# Variants of a minibinder against the NEURL1 NHR domain

The target was the NHR domain of the mouse E3 ubiquitin-protein ligase NEURL1.

Target sequence: GDLRFHALRAGAHVRILDEQTVARLEHGRDERALVFTSRPVRVAETIFIKVTRSGGGRAGALSFGVTTCDPGTLRPADLPFSPEALVDRKEFWAVCRVPGPLHSGDILGLVVNADGELHLSHNGAAAGMQLCVDASQPLWMLFSLHGAITQVRILG

Starting binder sequence: MLDVSKIRRIVLELEGDPKSLKKKLEEAIKKMSEEEVREVIEKFRRINQYSVNRKENELIAKLLEELEA

Predicted structure:
């Protein structure tokens, strides 16, 4: 697996660490931390994300989705503060939040199939289709860390 | 079969022209069986309830149901 986080296009409050395998939110809950995969994902390629830091009893969430926007074409000023703003862009498409609570050590599996479905697994348990996407175009995956969910790792 | 991808692409291509959306969806589903259309409708209705695209997906499902009627 050569998939990493995009080193040069990440939200202002997230750091890309550990040879681009780790995304860490530096400022907590005040702003969202948007990160992208280093390249488009392939159809039927399962991406595994491990939650590696979670802050106790505080609320937190992880958003995920896909975009046809090559992150390398974005200026830092073009990165939106929230995933909701991405649905207003022509090159944009589908973002959702992981359902249910997340804890440190949790592993998420994400895959886009040939039918245009983005499926989620949580610690090996299928959570089913989460998003309908256009799998006929190159899709980068994206993630946004919120609140108590402060660090994730792409496993490879 | 890329039925979900095809429907999603039609919505993307018609940004800013909602009058044409139902007509383009009608054209797309004429090449599909009734069962295939119902499966696509079910997929758009089963999407994650916390999706930022939820309202759009609900509209797509509603329009397809209307075309099926």
């Amino acid at each position: 697996g050569d998939l990493r986080f995009h080193a040069l296009r990440a939200g202002a409050h997230v750091r890309i660490l550990d040879e681009q395998t780790v995304a860490r939110l530096e400022h907590g809950r005040d702003e969202r931390a948007l990160v992208f995969t280093s390249r488009p994902v392939r159809v039927a390629e399962t991406i595994f994300i491990k939650v590696t830091r979670s802050g106790g009893g505080r609320a937190g969430a992880l958003s995920f989705g896909v975009t046809t926007c090559d992150p390398g074409t974005l200026r830092p000023a073009d990165l939106p503060f929230s995933p909701e703003a991405l649905v207003d862009r022509k090159e944009f498409w589908a973002v959702c939040r992981v359902p249910g609570p997340l804890h440190s050590g949790d592993i998420l599996g994400l895959v886009v199939n040939a039918d245009g479905e983005l499926h989620l697994s949580h610690n090996g348990a299928a959570a089913g289709m989460q998003l309908c996407v256009d799998a006929s175009q190159p899709l980068w995956m994206l993630f946004s860390l919120h609140g108590a969910i402060t660090q994730v790792r792409i496993l490879g | 079969m890329l039925d979900v991808s095809k429907i999603r692409r039609i919505v993307l291509e018609l940004e800013g022209d909602p009058k044409s959306l139902k007509k383009k969806l009608e054209e797309a589903i004429k090449k599909m069986s009734e069962e295939e259309v119902r499966e696509v409708i079910e997929k758009f209705r089963r999407i994650n309830q916390y999706s930022v695209n939820r309202k759009e997906n609900e509209l797509i499902a509603k329009l397809l149901e209307e075309l099926e009627a």

All structures and outcomes described here came from computational prediction, not from measurement.

Step 1. The replacement R45K altered helix 3 of the starting binder, which had no reliably modelled placement on the target and thus no assignable contacts for Arg45. The variant was predicted to bind about as well as the start. It too lacked a defined placement, so exchanging one positive side chain for another had no evident effect. The starting design remained the current lead.

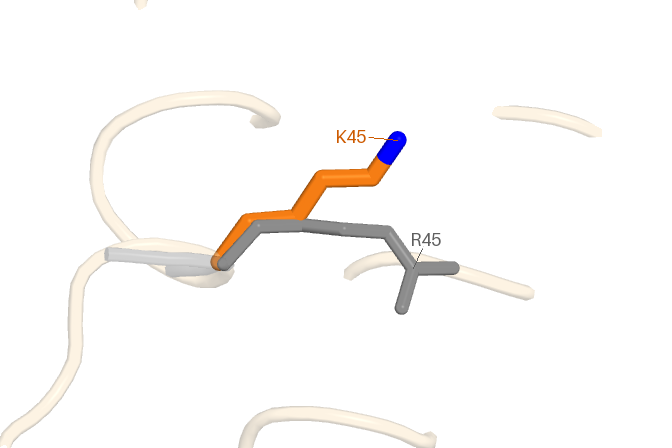
R45K, with the old side chain in gray and the new one in orange; target residues, blue in other close-ups, were too distant to be drawn. In every panel, a dashed line is a polar contact in that particular model; the discussion ignores those that don't recur across predictions.

Step 2. L12N, in helix 1, was combined with R46K, in the loop after helix 3; neither old residue had assignable contacts. Far tighter binding was computed for the pair. The binder now took a defined position, with its Asn12 against target Phe92 and its Lys46 just grazing target Met129. A smaller, polar residue may have suited position 12, but neither replacement was tested alone, so neither could be credited. Both were carried forward in the current lead.

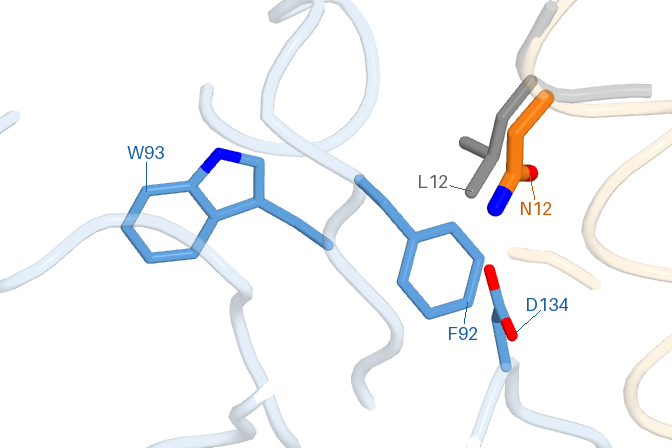
L12N, shown with target Phe92, Trp93 and Asp134.

Step 3. R9K replaced a helix 1 arginine that lay against target Asp134 and hydrogen-bonded to target Ser136. The complex was expected to form less readily than with the current lead. Lys9 retained the Asp134 contact but not the hydrogen bond, and among other shifts, binder Val4 and Asn12 lost their packing against target Gly116 and Phe92, respectively. Since the charge was conserved, the reach and hydrogen-bonding geometry of arginine probably mattered. Arg9 was retained.

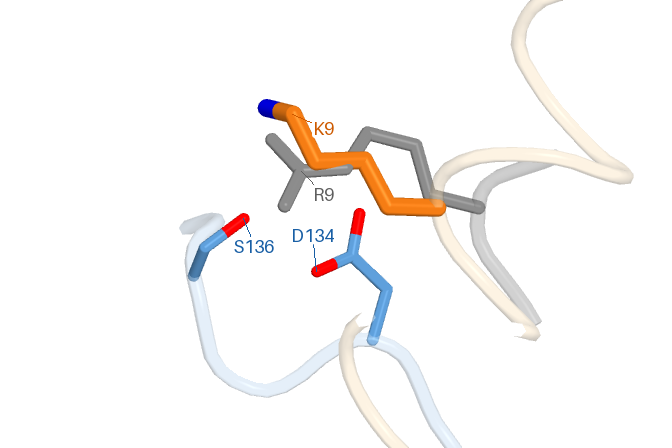
R9K, shown with target Asp134 and Ser136.

Step 4. S5Q lengthened a helix 1 serine that shared a backbone hydrogen bond with target Asp115 and bonded through its hydroxyl to the backbone of target Ala135. This binder was a far weaker predicted hit than the current lead. It could no longer be placed reliably, suggesting that glutamine was too long for a position so close to the target backbone. Ser5 was kept.

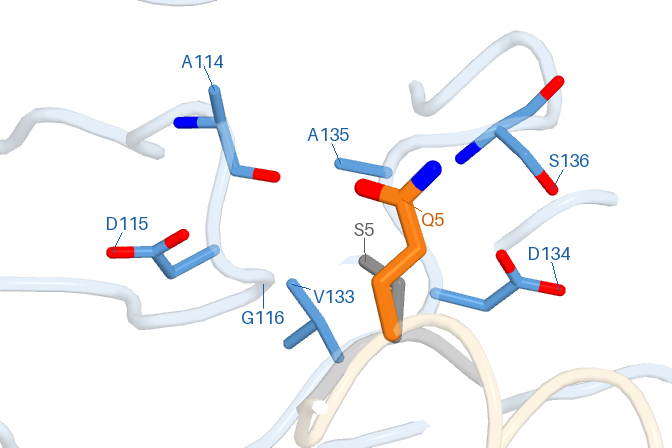
S5Q, shown with target residues including Asp115, Asp134 and Ala135.

Step 5. Y50P was made in the loop between helices 3 and 4, where binder Tyr50 rested against target Arg97. Relative to the current lead, modelled binding deteriorated sharply. Pro50 only brushed target Cys96 and Arg97, and binder Asn48 lost its packing with Cys96 and its hydrogen bond to the Arg97 backbone, although binder Ile47 gained contacts with target Met129 and Gln130. Loss of the aromatic ring was a likely cause, perhaps compounded by proline constraining the loop. The replacement was dropped.

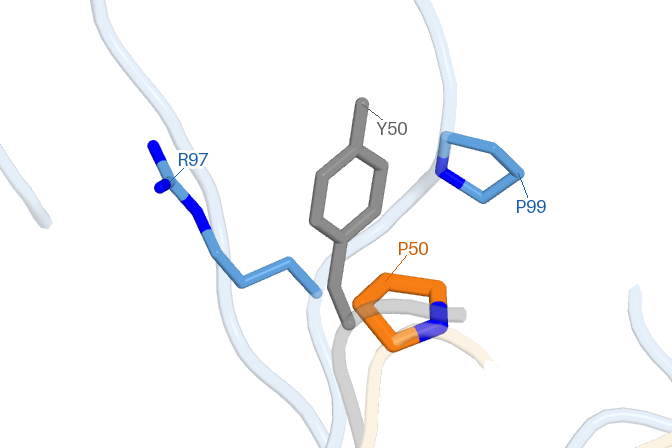
Y50P, shown with target Arg97 and Pro99.

Step 6. V52I enlarged a binder loop valine that touched target Glu84, Val87 and Val95 and shared a backbone hydrogen bond with Val95. The replacement enhanced predicted affinity over the current lead. Ile52 kept the hydrogen bond and the contacts with both valines, but no longer touched Glu84. It may have fitted this nonpolar patch better in this background, although no new contact explained the gain. The variant became the current lead.

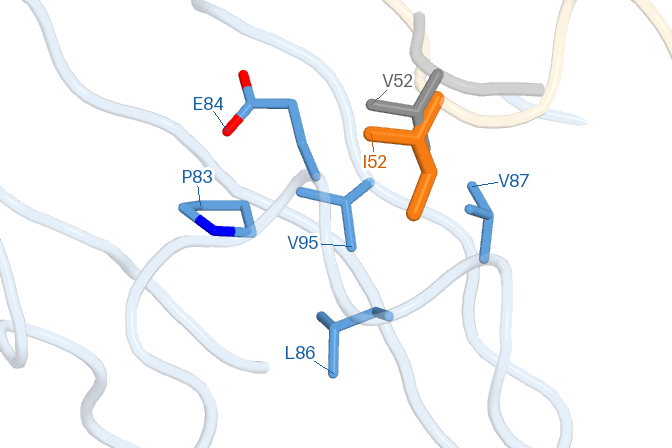
V52I, shown with target residues including Glu84, Val87 and Val95.

Step 7. R8F exchanged a helix 1 arginine that lay along target Phe92, Cys132, Val133 and Asp134. The variant was predicted to bind far less tightly than the current lead. No dependable model of the complex emerged. A rigid, uncharged ring was presumably a poor substitute for a flexible chain able to follow this surface and bring positive charge near Asp134. Arg8 stayed.

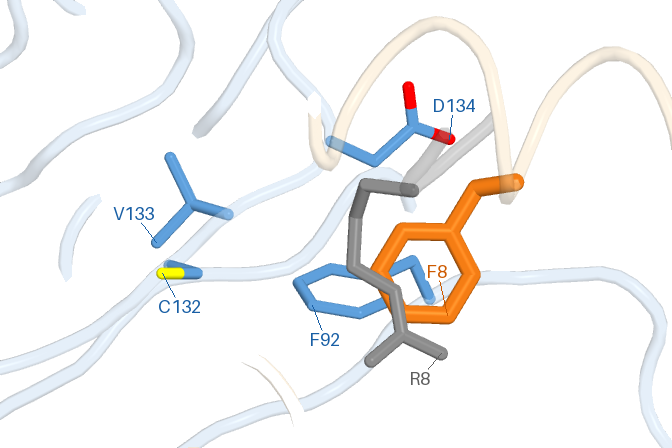
R8F, shown with target Phe92, Cys132, Val133 and Asp134.

Step 8. I47G removed a binder loop side chain that contacted target Leu131 and Cys132. Tighter binding was computed than for the current lead. Gly47 made only glancing contact with target Met129 and Gln130, and binder Ser51 lost its hydrogen bond to the backbone of target Val95. The contacts therefore did not explain the improvement; glycine may have let the loop settle with less strain. I47G was incorporated into the current lead.

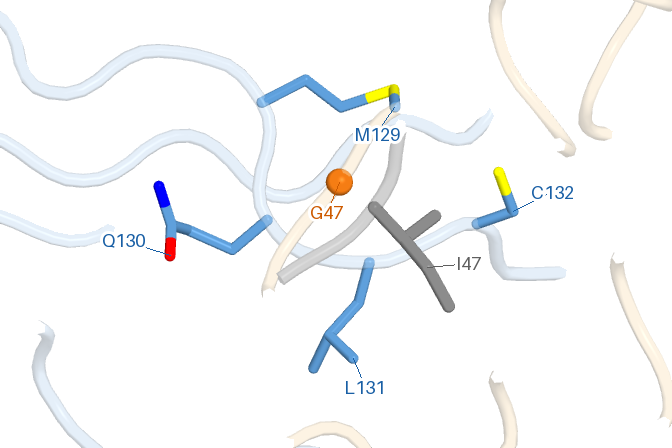
I47G, shown with target Met129, Gln130, Leu131 and Cys132.

Step 9. I52V returned valine to the loop position where isoleucine touched target Val87 and Val95 and shared a backbone hydrogen bond with the latter. The complex was expected to form about as readily as with the current lead. Val52 kept these interactions and regained target Glu84, while binder Met1 gained hydrogen bonding to target Asp115. The advantage of isoleucine in step 6 thus appeared to depend on the surrounding loop, which now contained Gly47. The current lead kept Ile52.

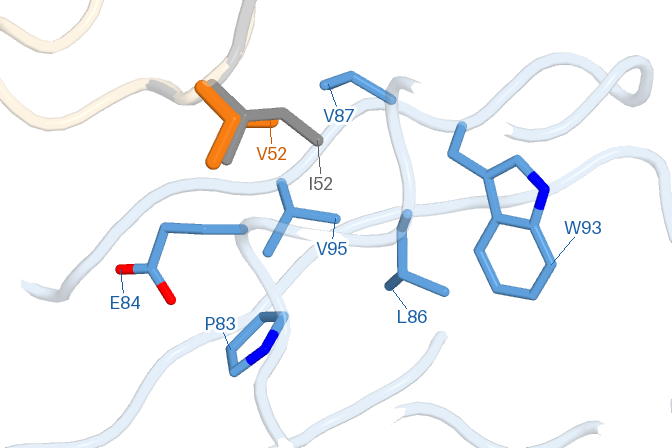
I52V, shown with target residues including Glu84, Val87 and Val95.

Step 10. V4P in helix 1 was paired with G47I in the loop. Binder Val4 had shared a backbone hydrogen bond with target Asp115 and sat against target Gly116 and Cys132, whereas binder Gly47 had only skimmed target Met129 and Gln130. The double variant was a far weaker predicted hit than the current lead. Pro4 touched Asp115 and Cys132 without the hydrogen bond, and Ile47 made no consistent target contact. Binder Asn48 lost its backbone pairing with target Gln130, although binder Arg9 gained a salt bridge to target Asp134 and binder Tyr50 reached target Pro99. Proline's lack of an amide hydrogen, renewed bulk in the loop, or both could have been responsible. Neither replacement was kept.

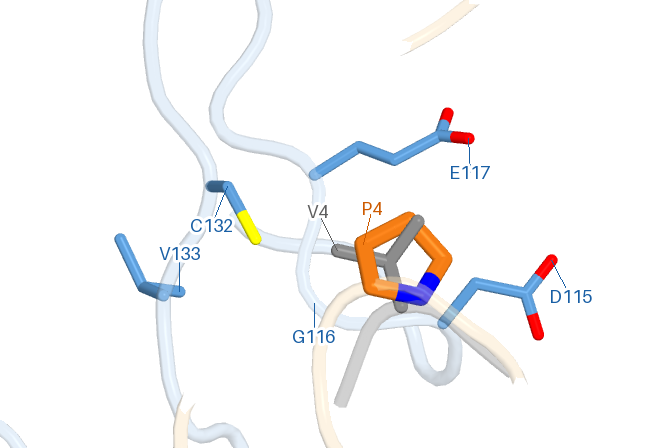
V4P, shown with target residues including Asp115, Gly116 and Cys132.

Step 11. V4H placed histidine at the same helix 1 position, where valine engaged target Asp115, Gly116 and Cys132. Relative to the current lead, predicted binding declined slightly. His4 still lay against Gly116 and Cys132 and formed hydrogen bonds to the backbones of target Gly116 and Val133. However, binder positions 4 and 5 lost their backbone bonds to Asp115, and binder Ser5 lost a hydrogen bond to target Asp134. The new interactions may have offset most of these losses. Val4 was retained.

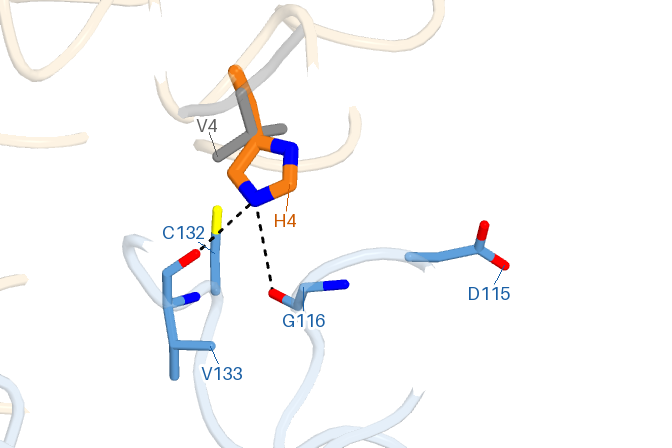
V4H, with the old binder superimposed on the new pose, shown with target Asp115, Gly116, Cys132 and Val133.

Step 12. K43Q neutralized a helix 3 lysine that touched target Glu117 and Met129 and formed a salt bridge with Glu117. The replacement reduced modelled affinity relative to the current lead. Gln43 contacted the same residues, but a hydrogen bond took the place of the salt bridge. With that packing preserved, the loss of charge pairing was the likeliest cause. Lys43 was kept.

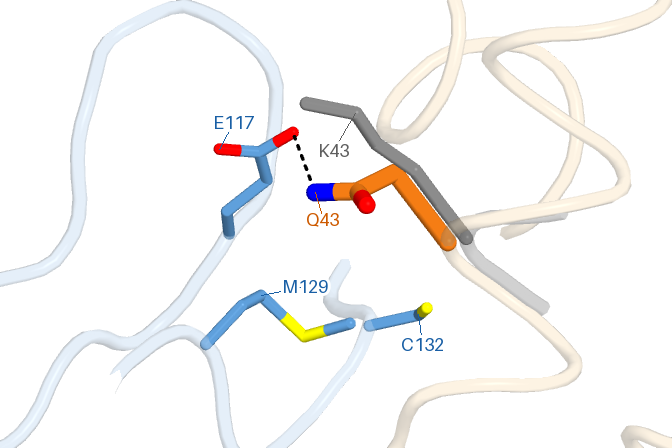
K43Q, shown with target Glu117, Met129 and Cys132.

Step 13. Y50E put glutamate in place of the binder loop tyrosine that rested against target Arg97. The variant was expected to bind far less tightly than the current lead. Its position on the target became uncertain, even though glutamate can in principle pair with arginine. Together with step 5, this suggested that the site favored the broad ring of tyrosine, for which an opposite charge was no substitute. Tyr50 stayed.

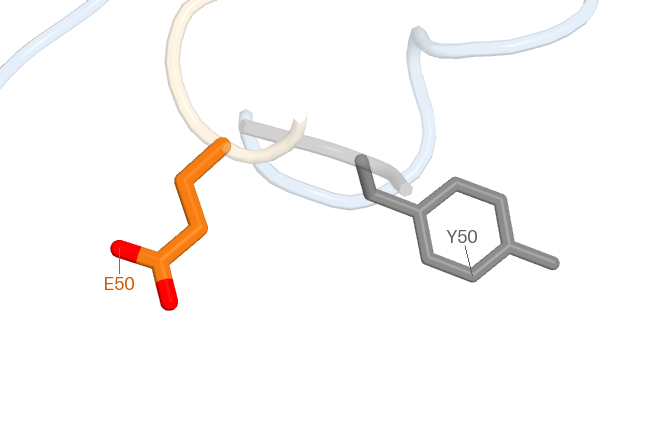
Y50E, with the old binder superimposed on the new pose and no target residue near enough to be drawn.

Step 14. V4P and R9E were combined in helix 1, where Val4 had engaged target Asp115, Gly116 and Cys132, and Arg9 had engaged target Asp134 and Ser136. Far weaker binding was computed than for the current lead. No reliable binding arrangement remained. Proline may have disrupted the backbone bond to Asp115, and glutamate may have been repelled by Asp134, but their effects could not be separated. Both were discarded.

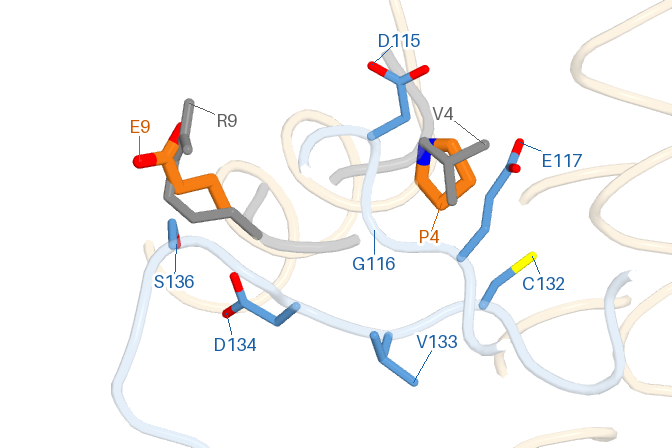
V4P and R9E, shown with target residues including Asp115, Cys132, Asp134 and Ser136.

Step 15. F44Y added a hydroxyl to the helix 3 phenylalanine that sat against target Cys132. The complex was predicted to form far less readily than with the current lead. Tyr44 still touched Cys132, but binder Val4 lost its backbone bond to target Asp115, and binder Lys43 its packing with target Glu117. Binder Arg8 shifted from target Phe92 to Trp93, and binder Arg9 gained a salt bridge to target Asp134. The hydroxyl was possibly hard to accommodate in a close, nonpolar contact and displaced neighboring parts of the interface. Phe44 was retained.

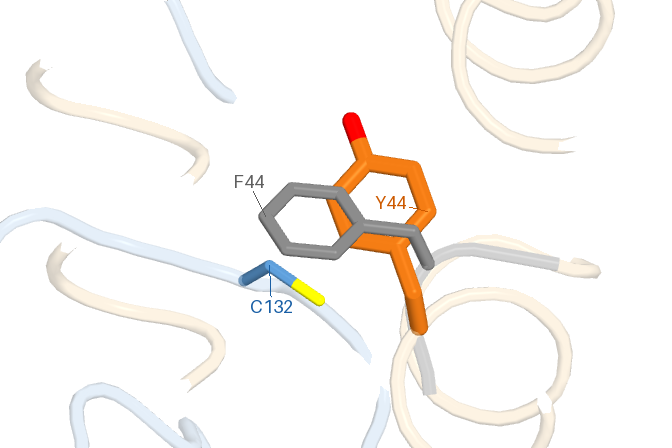
F44Y, shown with target Cys132.

The best design overall was that of step 8, carrying L12N, R46K, I47G and V52I. Its predicted binding was far stronger than that of the start, and its interface was modelled with confidence.

Final binder sequence: MLDVSKIRRIVNELEGDPKSLKKKLEEAIKKMSEEEVREVIEKFRKGNQYSINRKENELIAKLLEELEA

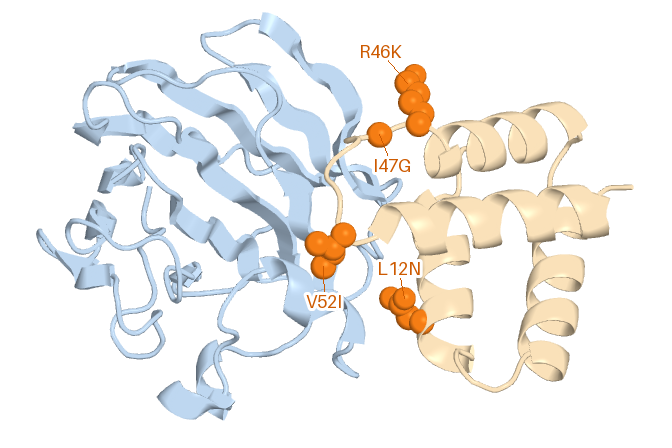
The final complex, with the target in pale blue, the binder in pale orange and the side chains that differ from the start as orange spheres.

In helix 1, the predictions favored compact residues at positions 4 and 5, with Val4 and Ser5 bonding through their backbones to target Asp115. They also favored long, positive Arg8 and Arg9 beside target Asp134. Binder Asn12 met target Phe92, although its benefit was seen only together with Lys46. In helix 3, the preferred residues were a positive Lys43 opposite target Glu117 and a nonpolar Phe44 against target Cys132.

In the following loop, the predictions favored glycine at 47, aromatic Tyr50 against target Arg97, and isoleucine or valine at 52 against target Val87 and Val95. Binder Asn48 and Asn53 supplied hydrogen bonds to the target backbone but were never varied. The changes to avoid, by these predictions, were a longer side chain at 5, phenylalanine at 8, loss of arginine at 9, loss of charge at 43, a hydroxyl at 44 and removal of the ring at 50. At position 4, histidine carried a slight predicted cost, and proline appeared only in strongly disfavored double variants.